# Nanobody variants against a SnoaL-like polyketide cyclase

A tryptophan set in a helix is the landmark of this site on a SnoaL-like polyketide cyclase from Actinomycetes. The rest of the site mixes charged and nonpolar side chains from helices, strands and loops.

Target sequence: MNSFVRQILRLWDEPIVDWAAAETAFHAVYADPVVVNDVKLAVPDLVSRALALQETYEGRTTDIIESFESDGRIALAVRMRGRHVGALATPLGPVAPTGRMVEIRVVDLLTVSGGRVTAITTLSDELSLLRQLDAVALI

Starting nanobody: QLQLVESGGGLVQAGGSMRLSCAASGSVSGRVYGWHRQAPGKQRELVAAISRRGTYYDDSVKGRFTISRDNTKNTVYLQMNSLKVEDTAVYYCARVDVSGFDATYYWGQGTQVTVSS

A model of the two together, with the target as the first chain:
């Protein structure tokens, strides 16, 4: 399963140049629809998310911290890095580009059926990200 | 709260042209916007997207449709030329906001485009 996980991560880290090629690559990995944090998304929605991440973080890379699988479920912890170059939405309002290199831990729980991801629960350490950007402070 | 309002849809003869507009309640600069469509009985599909890096199109509309934006009017456009009956659908403007390494999707209510033969 490490090769499938690496295929997923490579798919998200590669720049989108041609939309049709990106859709084809995402269809090879994801069901359509796929459920992400209880929301049904189509594959084009995932490609749009990938494009938005590329708009926001330049030079994105992802390292696996740990992964394991059981019975069509994958637990995946990763460290994502990139340079913050686009606007971020937060509960406290938008954060303008800072140009800073950032690193964030992400945990994904994946459901795999028929060789494709059908569901994702994802959580990221957004508070750590905002602290790295000097976008939050203690009151 | 971000609002996206589409306009410009309607009835048009095959071979004709139409421009859709998506008015955003905030700046369109530095964001990813897209036009999606959903025909009756079919899944929603992307038509075009625009980012700081460029424009992206589904193969079915390349050469016929053009996405653009006007940052001073906070508006995203879809110029549709050489329309075909199969372009008949509800067209939705969408924006993807990034929070952390996650995304939030904002959708307009849609505008109907009907292409008659």
């Amino acid at each position: 399963m490490n090769s499938f996980v690496r295929q997923i991560l490579r798919l998200w880290d590669e720049p989108i140049v041609d939309w049709a090629a990106a859709e084809t690559a995402f269809h090879a990995v994801y069901a359509d629809p796929v459920v992400v944090n209880d929301v049904k998304l189509a594959v084009p929605d995932l490609v749009s998310r990938a494009l938005a991440l590329q708009e926001t973080y330049e030079g994105r890379t992802t390292d696996i911290i740990e992964s394991f699988e059981s019975d069509g479920r994958i637990a995946l912890a990763v460290r994502m890095r990139g340079r913050h170059v686009g606007a971020l939405a937060t509960p406290l309002g938008p954060v303008a580009p800072t140009g800073r290199m950032v690193e964030i831990r992400v945990v994904d729980l994946l459901t795999v059926s028929g060789g494709r991801v059908t569901a994702i629960t994802t959580l990221s350490d957004e508070l750590s990200l905002l602290r790295q950007l000097d976008a939050v402070a203690l009151i | 709260q971000l609002q996206l309002v589409e306009s410009g849809g309607g009835l048009v003869q095959a071979g004709g042209s139409m421009r859709l507009s998506c008015a955003a309640s905030g700046s369109v600069s530095g964001r990813v916007y897209g036009w999606h469509r959903q025909a009756p009985g079919k899944q929603r599909e992307l038509v075009a997207a625009i980012s700081r890096r460029g424009t992206y199109y589904d193969d079915s509309v390349k050469g016929r449709f053009t996405i653009s934006r006007d940052n001073t009017k906070n508006t995203v456009y879809l110029q549709m030329n050489s329309l075909k009956v199969e372009d008949t659908a509800v067209y939705y403007c969408a924006r993807v906001d990034v929070s952390g390494f996650d995304a939030t999707y904002y959708w307009g209510q849609g505008t109907q485009v009907t292409v008659s033969s």

All structures here are modeled, and every verdict on binding is a prediction drawn from them, not a measurement. Numbering is sequential along each chain, with no antibody scheme. Each variant is compared with the parent sequence, the best design up to that point.

## 1. Y56I

For this binder, Y56I is predicted to hinder binding severely. Like the tyrosine, isoleucine at this CDR2 position rests against target Ile16, Trp19 and Leu51, but binder Ser51 leaves target Leu51 and binder Arg44 loses its salt bridge to target Asp45. A flat ring may fit this patch better than a branched chain.

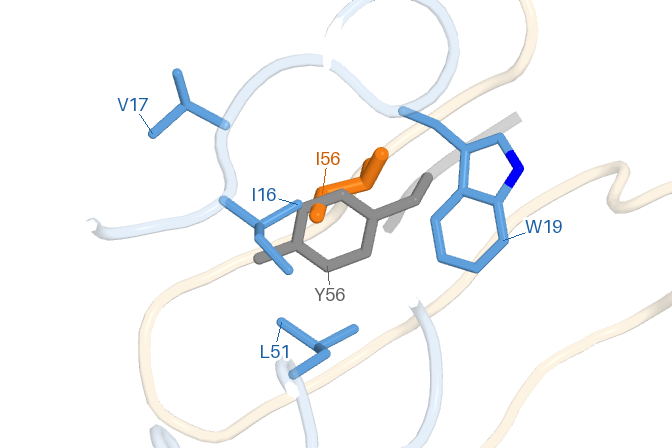
Y56I, with the old side chain in gray, the new one in orange, and target Ile16, Trp19 and Leu51 in blue. Here and below, any dashes link polar atoms that lie close in one sampled model; the discussion ignores those that don't recur across predictions.

## 2. A49R and S51T

Against the parent sequence, A49R with S51T is predicted to make a much poorer binder. In the parent's CDR2, Ala49 grazes target Leu51 and Ser51 lies against it. The variant cannot be placed reliably on the target, so contacts cannot explain the result or single out either swap.

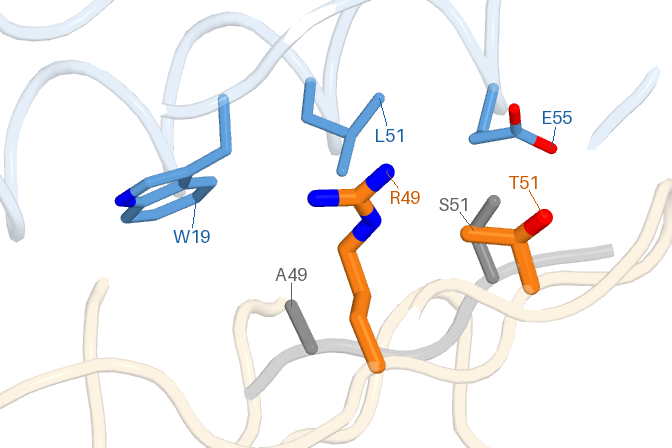
A49R and S51T, with target Trp19, Leu51 and Glu55.

## 3. G100E and F101M

Modeled binding by the G100E and F101M variant trails that of the parent. In CDR3, Gly100's backbone hydrogen bond to target Tyr57 disappears, and the new glutamate sits beside target Glu126, a like charge. Binder Phe101 lies against target Leu53, Tyr57, Met80 and Ile104, whereas methionine only brushes target Arg49 and Thr122. Repulsion and lost packing could both contribute.

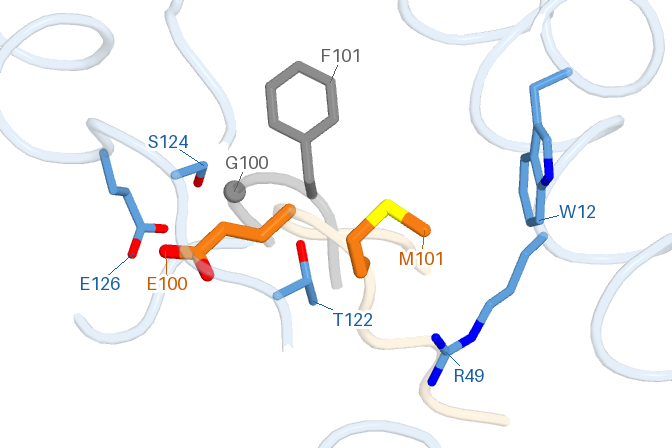
G100E and F101M, with the old binder laid onto the new pose near target Arg49, Thr122 and Glu126.

## 4. R53H and S99M

The R53H and S99M variant is judged equivalent to the parent in predicted binding. CDR2 position 53 only skims the target with either side chain. In CDR3, methionine trades Ser99's hydrogen bonds to target Glu126 and the Ala89 backbone for packing against those residues and Thr90, possibly an even exchange.

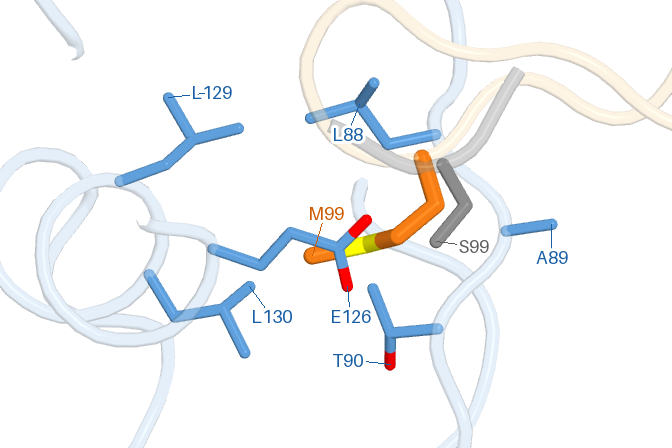
S99M beside target Ala89, Thr90 and Glu126.

## 5. G100N

G100N is expected to hinder binding greatly. The asparagine keeps the backbone bond to target Tyr57 and adds a hydrogen bond to target Glu126. However, binder Ser99 loses its bonds to target Ala89 and Glu126, and binder Phe101 leaves target Leu53. A side chain here seems to disturb its CDR3 neighbors.

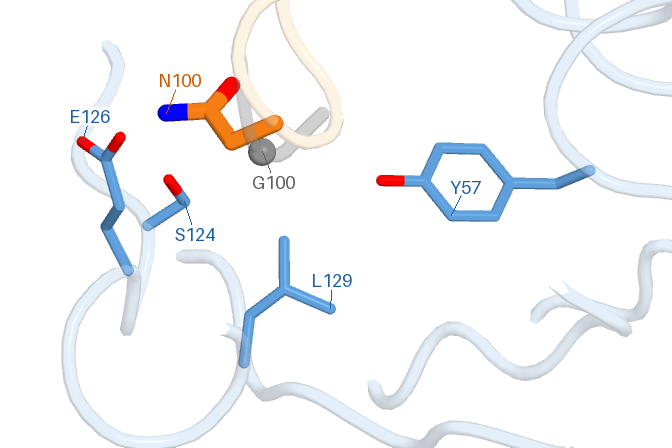
G100N near target Tyr57 and Glu126.

## 6. S51D

Compared with the parent, S51D is predicted to leave a far poorer binder. The CDR2 serine's contact with target Leu51 gives way to a carboxylate close to target Glu55. With no losses elsewhere, repulsion between the acids is the likely cause.

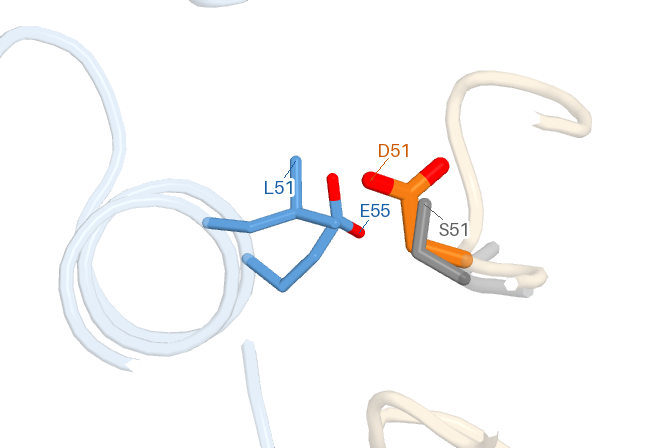
S51D beside target Leu51 and Glu55.

## 7. R31Y and F101N

Computed binding by the R31Y and F101N variant surpasses that of the parent, and both swaps carry forward. In CDR1, Tyr31 settles against target Ala87, which the arginine hardly reaches. In CDR3, Asn101 gives up phenylalanine's hydrophobic contacts but hydrogen-bonds to target Arg60, touches target Val106 and bonds through its backbone to target Ser124. Binder Arg53 also gains a salt bridge to target Glu55. The region around binder position 101 appears to accept a polar group, though neither swap is tested alone.

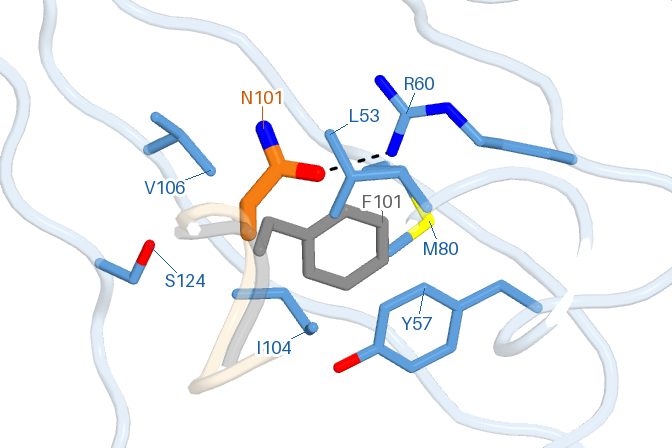
F101N among target Arg60, Met80, Ile104, Val106 and Ser124.

## 8. G100L

In the new parent sequence, G100L is predicted to hinder binding. Leucine retains the backbone bond to target Tyr57 and adds packing with target Thr90, Glu126, Leu129 and Leu130. Yet binder Ser99 and Asn101 lose hydrogen bonds to target Glu126 and Arg60, respectively. The added surface apparently fails to repay that cost.

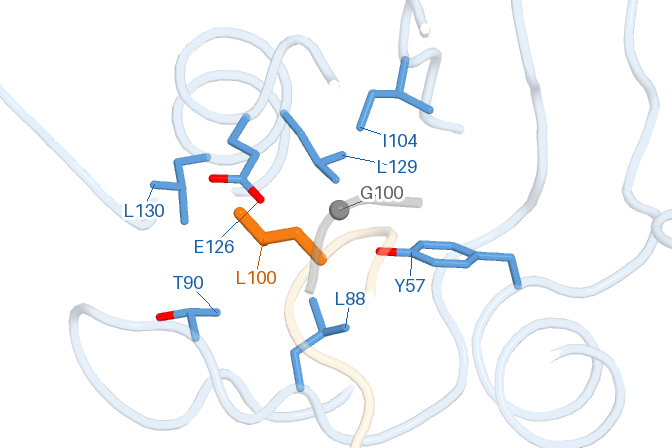
G100L among target Tyr57, Thr90, Glu126, Leu129 and Leu130.

## 9. R52G and G100R

Together, R52G and G100R are predicted to give a much poorer binder. CDR2 Arg52 holds target Glu55 through a salt bridge, packing and hydrogen bonds, of which glycine keeps only the bond from its own backbone. Binder Arg100 pairs with target Asp108 but drops the bond to target Tyr57. The pose shifts, and binder Val96 and Val98 lose some packing. Either swap could be responsible.

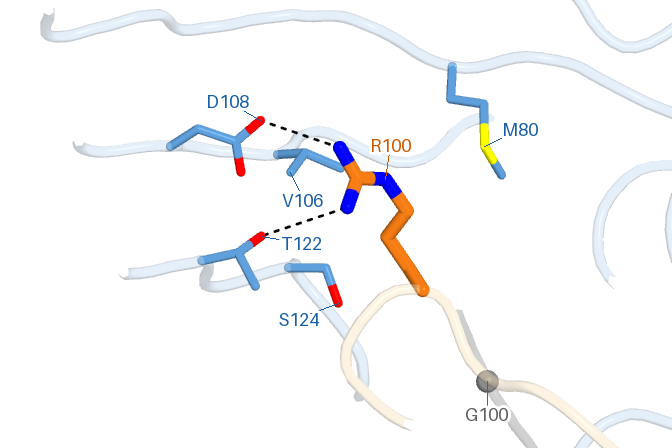
G100R, with the old binder overlaid on the new pose near target Val106 and Asp108.

## 10. R52K and Y105N

Modeled binding by the R52K and Y105N variant resembles that of the parent. Lysine preserves the hydrogen bonds and packing with target Glu55, though not the salt bridge. In CDR3, Asn105 scarcely reaches target Asp45, whereas tyrosine bonds to that residue's backbone and leans on target Arg49. Neither the salt bridge nor the ring seems essential.

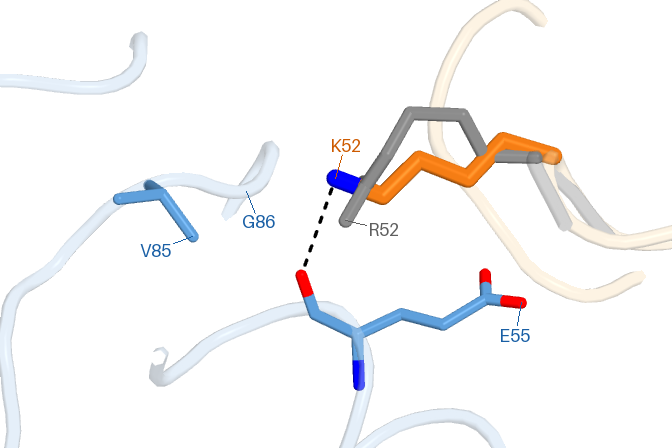
R52K near target Glu55, Val85 and Gly86.

## 11. S99K

The S99K variant is judged better than the parent in predicted binding and takes its place. Serine's hydrogen bonds to target Ala89 and Glu126 are replaced by packing and a salt bridge with that glutamate. Binder Leu46 and Ala49 also pick up target Pro44 and Trp19, respectively. Methionine reaches the same glutamate in variant 4, alongside R53H, without a gain, which suggests that the positive charge matters more than length.

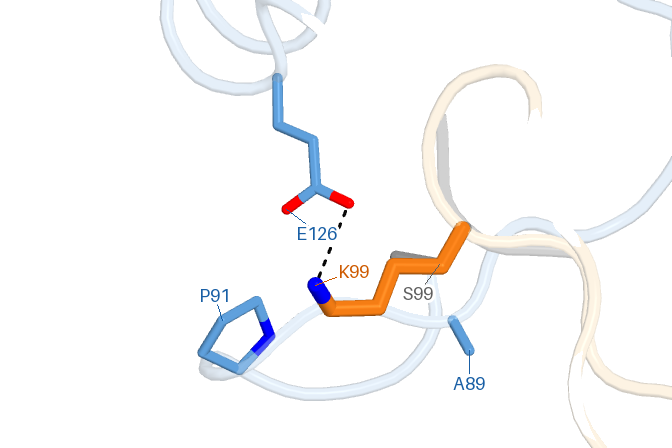
S99K beside target Ala89, Pro91 and Glu126.

## 12. Y105L

For this binder, Y105L is predicted to be binding-neutral. The tyrosine lies against target Asp45 and hydrogen-bonds to it, while leucine makes only glancing contact with target Asp45 and Arg49. Either this end of CDR3 contributes little, or new CDR2 packing against target Glu55 and Ile16 compensates.

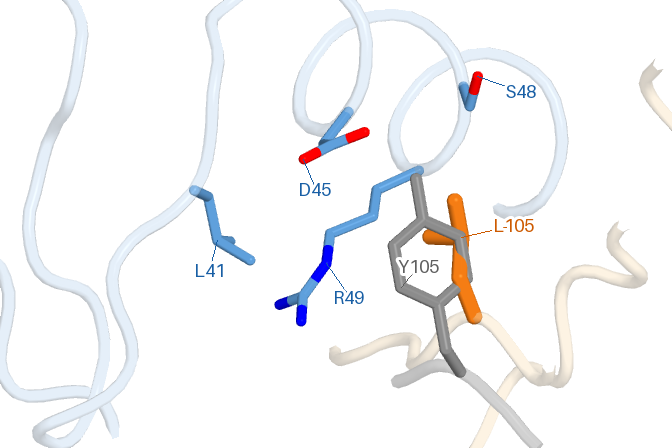
Y105L near target Asp45 and Arg49.

## 13. R53H

Against the parent, R53H is expected to leave binding essentially unchanged. Arginine's hydrogen bond to target Gln54 is exchanged for histidine packing against target Glu55, and the other contacts hold. That hydrogen bond appears replaceable.

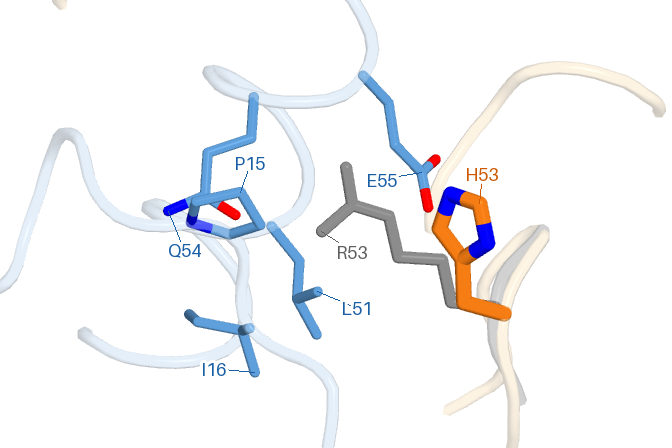
R53H beside target Gln54 and Glu55.

## 14. R53L

Computed binding by the R53L variant is similar to the parent's. Leucine gives up the bond to target Gln54 and lies against target Ile16, Val17, Trp19 and Leu51. Meanwhile, binder Ser51 and Arg52 lose some hydrogen bonding to target Glu55, which may cancel the hydrophobic gain.

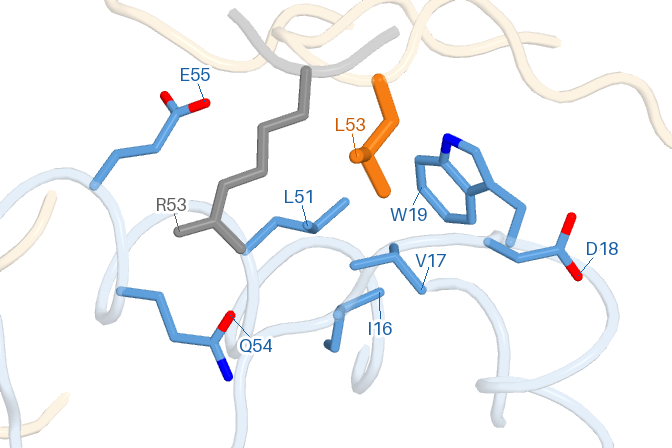
R53L among target Ile16, Val17, Trp19 and Leu51.

## 15. N101M and A103D

The N101M and A103D variant is judged far worse than the parent in predicted binding. Methionine loses the asparagine's links to target Arg60, Val106 and Ser124. Further along CDR3, Ala103 rests on target Arg49 and bonds to it through the backbone, but aspartate finds no stable partner despite its complementary charge. The pose shifts, perhaps because both footholds go at once.

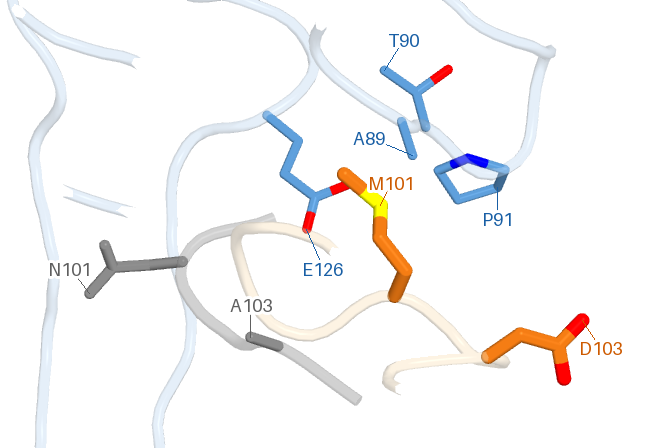
N101M and A103D, with the old binder superimposed on the new pose near target Ala89, Thr90, Pro91 and Glu126.

## 16. Y56E and G100A

Y56E with G100A is predicted to hinder binding. Glutamate stays against target Trp19 but loses tyrosine's contact with target Pro44. Alanine keeps the bond to target Tyr57 and touches target Glu126, while binder Asn101 loses its backbone bond to target Ser124. The cause could be charge on a nonpolar patch, crowding in CDR3, or both.

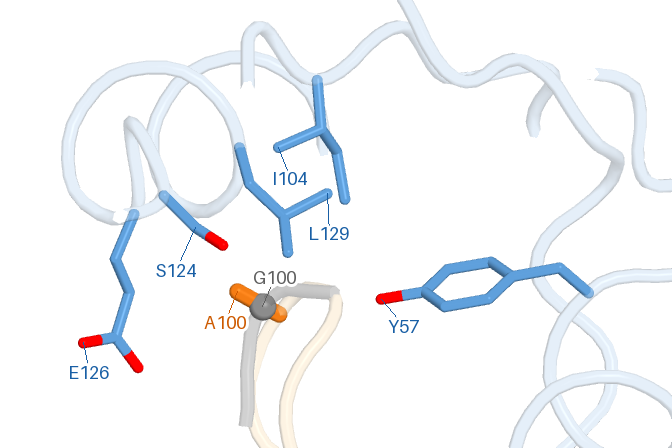
G100A near target Tyr57, Ser124 and Glu126.

## 17. Y56H and D102V

Against the parent, Y56H with D102V is predicted to make a better binder, and both swaps are kept. Histidine gives up target Pro44 but keeps a ring against target Trp19 and adds a hydrogen bond to it. In CDR3, valine drops aspartate's bond to target Asn37 and still touches target Thr122. An uncharged side chain may be easier to bury there, but the contributions cannot be separated.

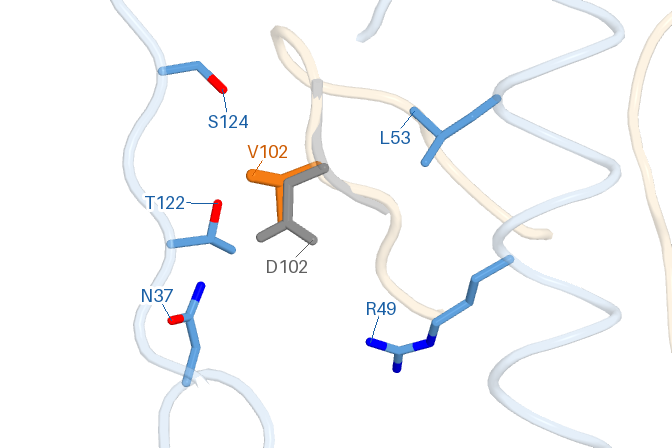
D102V near target Asn37, Arg49 and Thr122.

## 18. H56E and A103W

Predicted binding by the H56E and A103W variant falls far behind that of the parent. In the parent, binder His56 engages target Trp19, and binder Ala103 fits against target Arg49 and Leu53. The variant yields no dependable pose, so blaming the lost ring or the added bulk is conjecture.

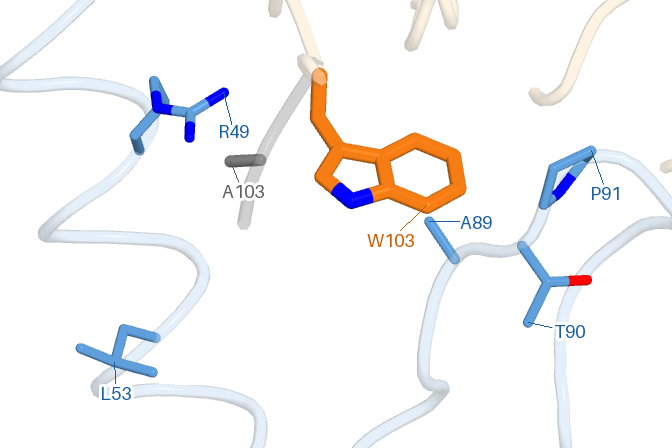
A103W, with target Arg49, Leu53 and Ala89.

## The best design

Variant 17 ranks highest, carrying R31Y, Y56H, S99K, F101N and D102V. Its interface is modeled with confidence, and its predicted binding is far better than that of the starting nanobody.

Final sequence: QLQLVESGGGLVQAGGSMRLSCAASGSVSGYVYGWHRQAPGKQRELVAAISRRGTHYDDSVKGRFTISRDNTKNTVYLQMNSLKVEDTAVYYCARVDVKGNVATYYWGQGTQVTVSS

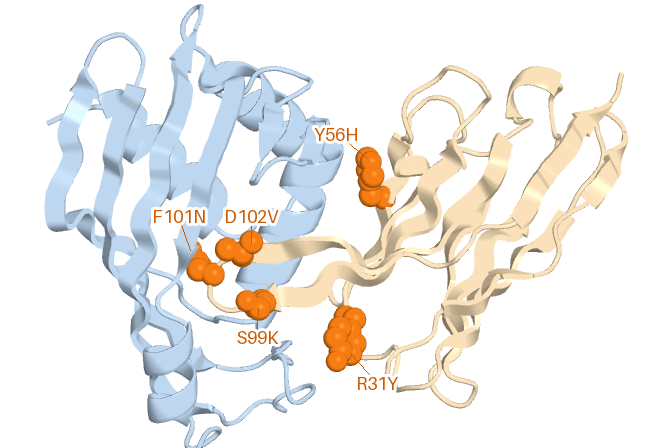
The whole final complex, with the target in pale blue, the binder in pale orange and side chains that differ from the start as orange spheres.

## What this target wants from a binder

The predictions favor a CDR3 with lysine at 99 facing target Glu126 and glycine at 100 bonding to target Tyr57. They also favor Asn101, reaching target Arg60 and Ser124, and Val102, against target Thr122, although these arrive paired with binder Tyr31 and His56, respectively. A small Ala103 fits against target Arg49. Binder Val96 and Val98, never varied, supply nonpolar packing around target Ala52.

In CDR2, the models favor a ring at 56 against target Trp19, and a small neutral residue at 51 and a long basic one at 52 beside target Glu55. Binder positions 53 and 105 tolerate each replacement tried.

The clearest things to avoid are a side chain at binder position 100, an acid at 51 and isoleucine at 56. Paired swaps also argue, less firmly, against arginine at 49, glycine at 52, glutamate at 56, methionine at 101, and an acidic or bulky residue at 103.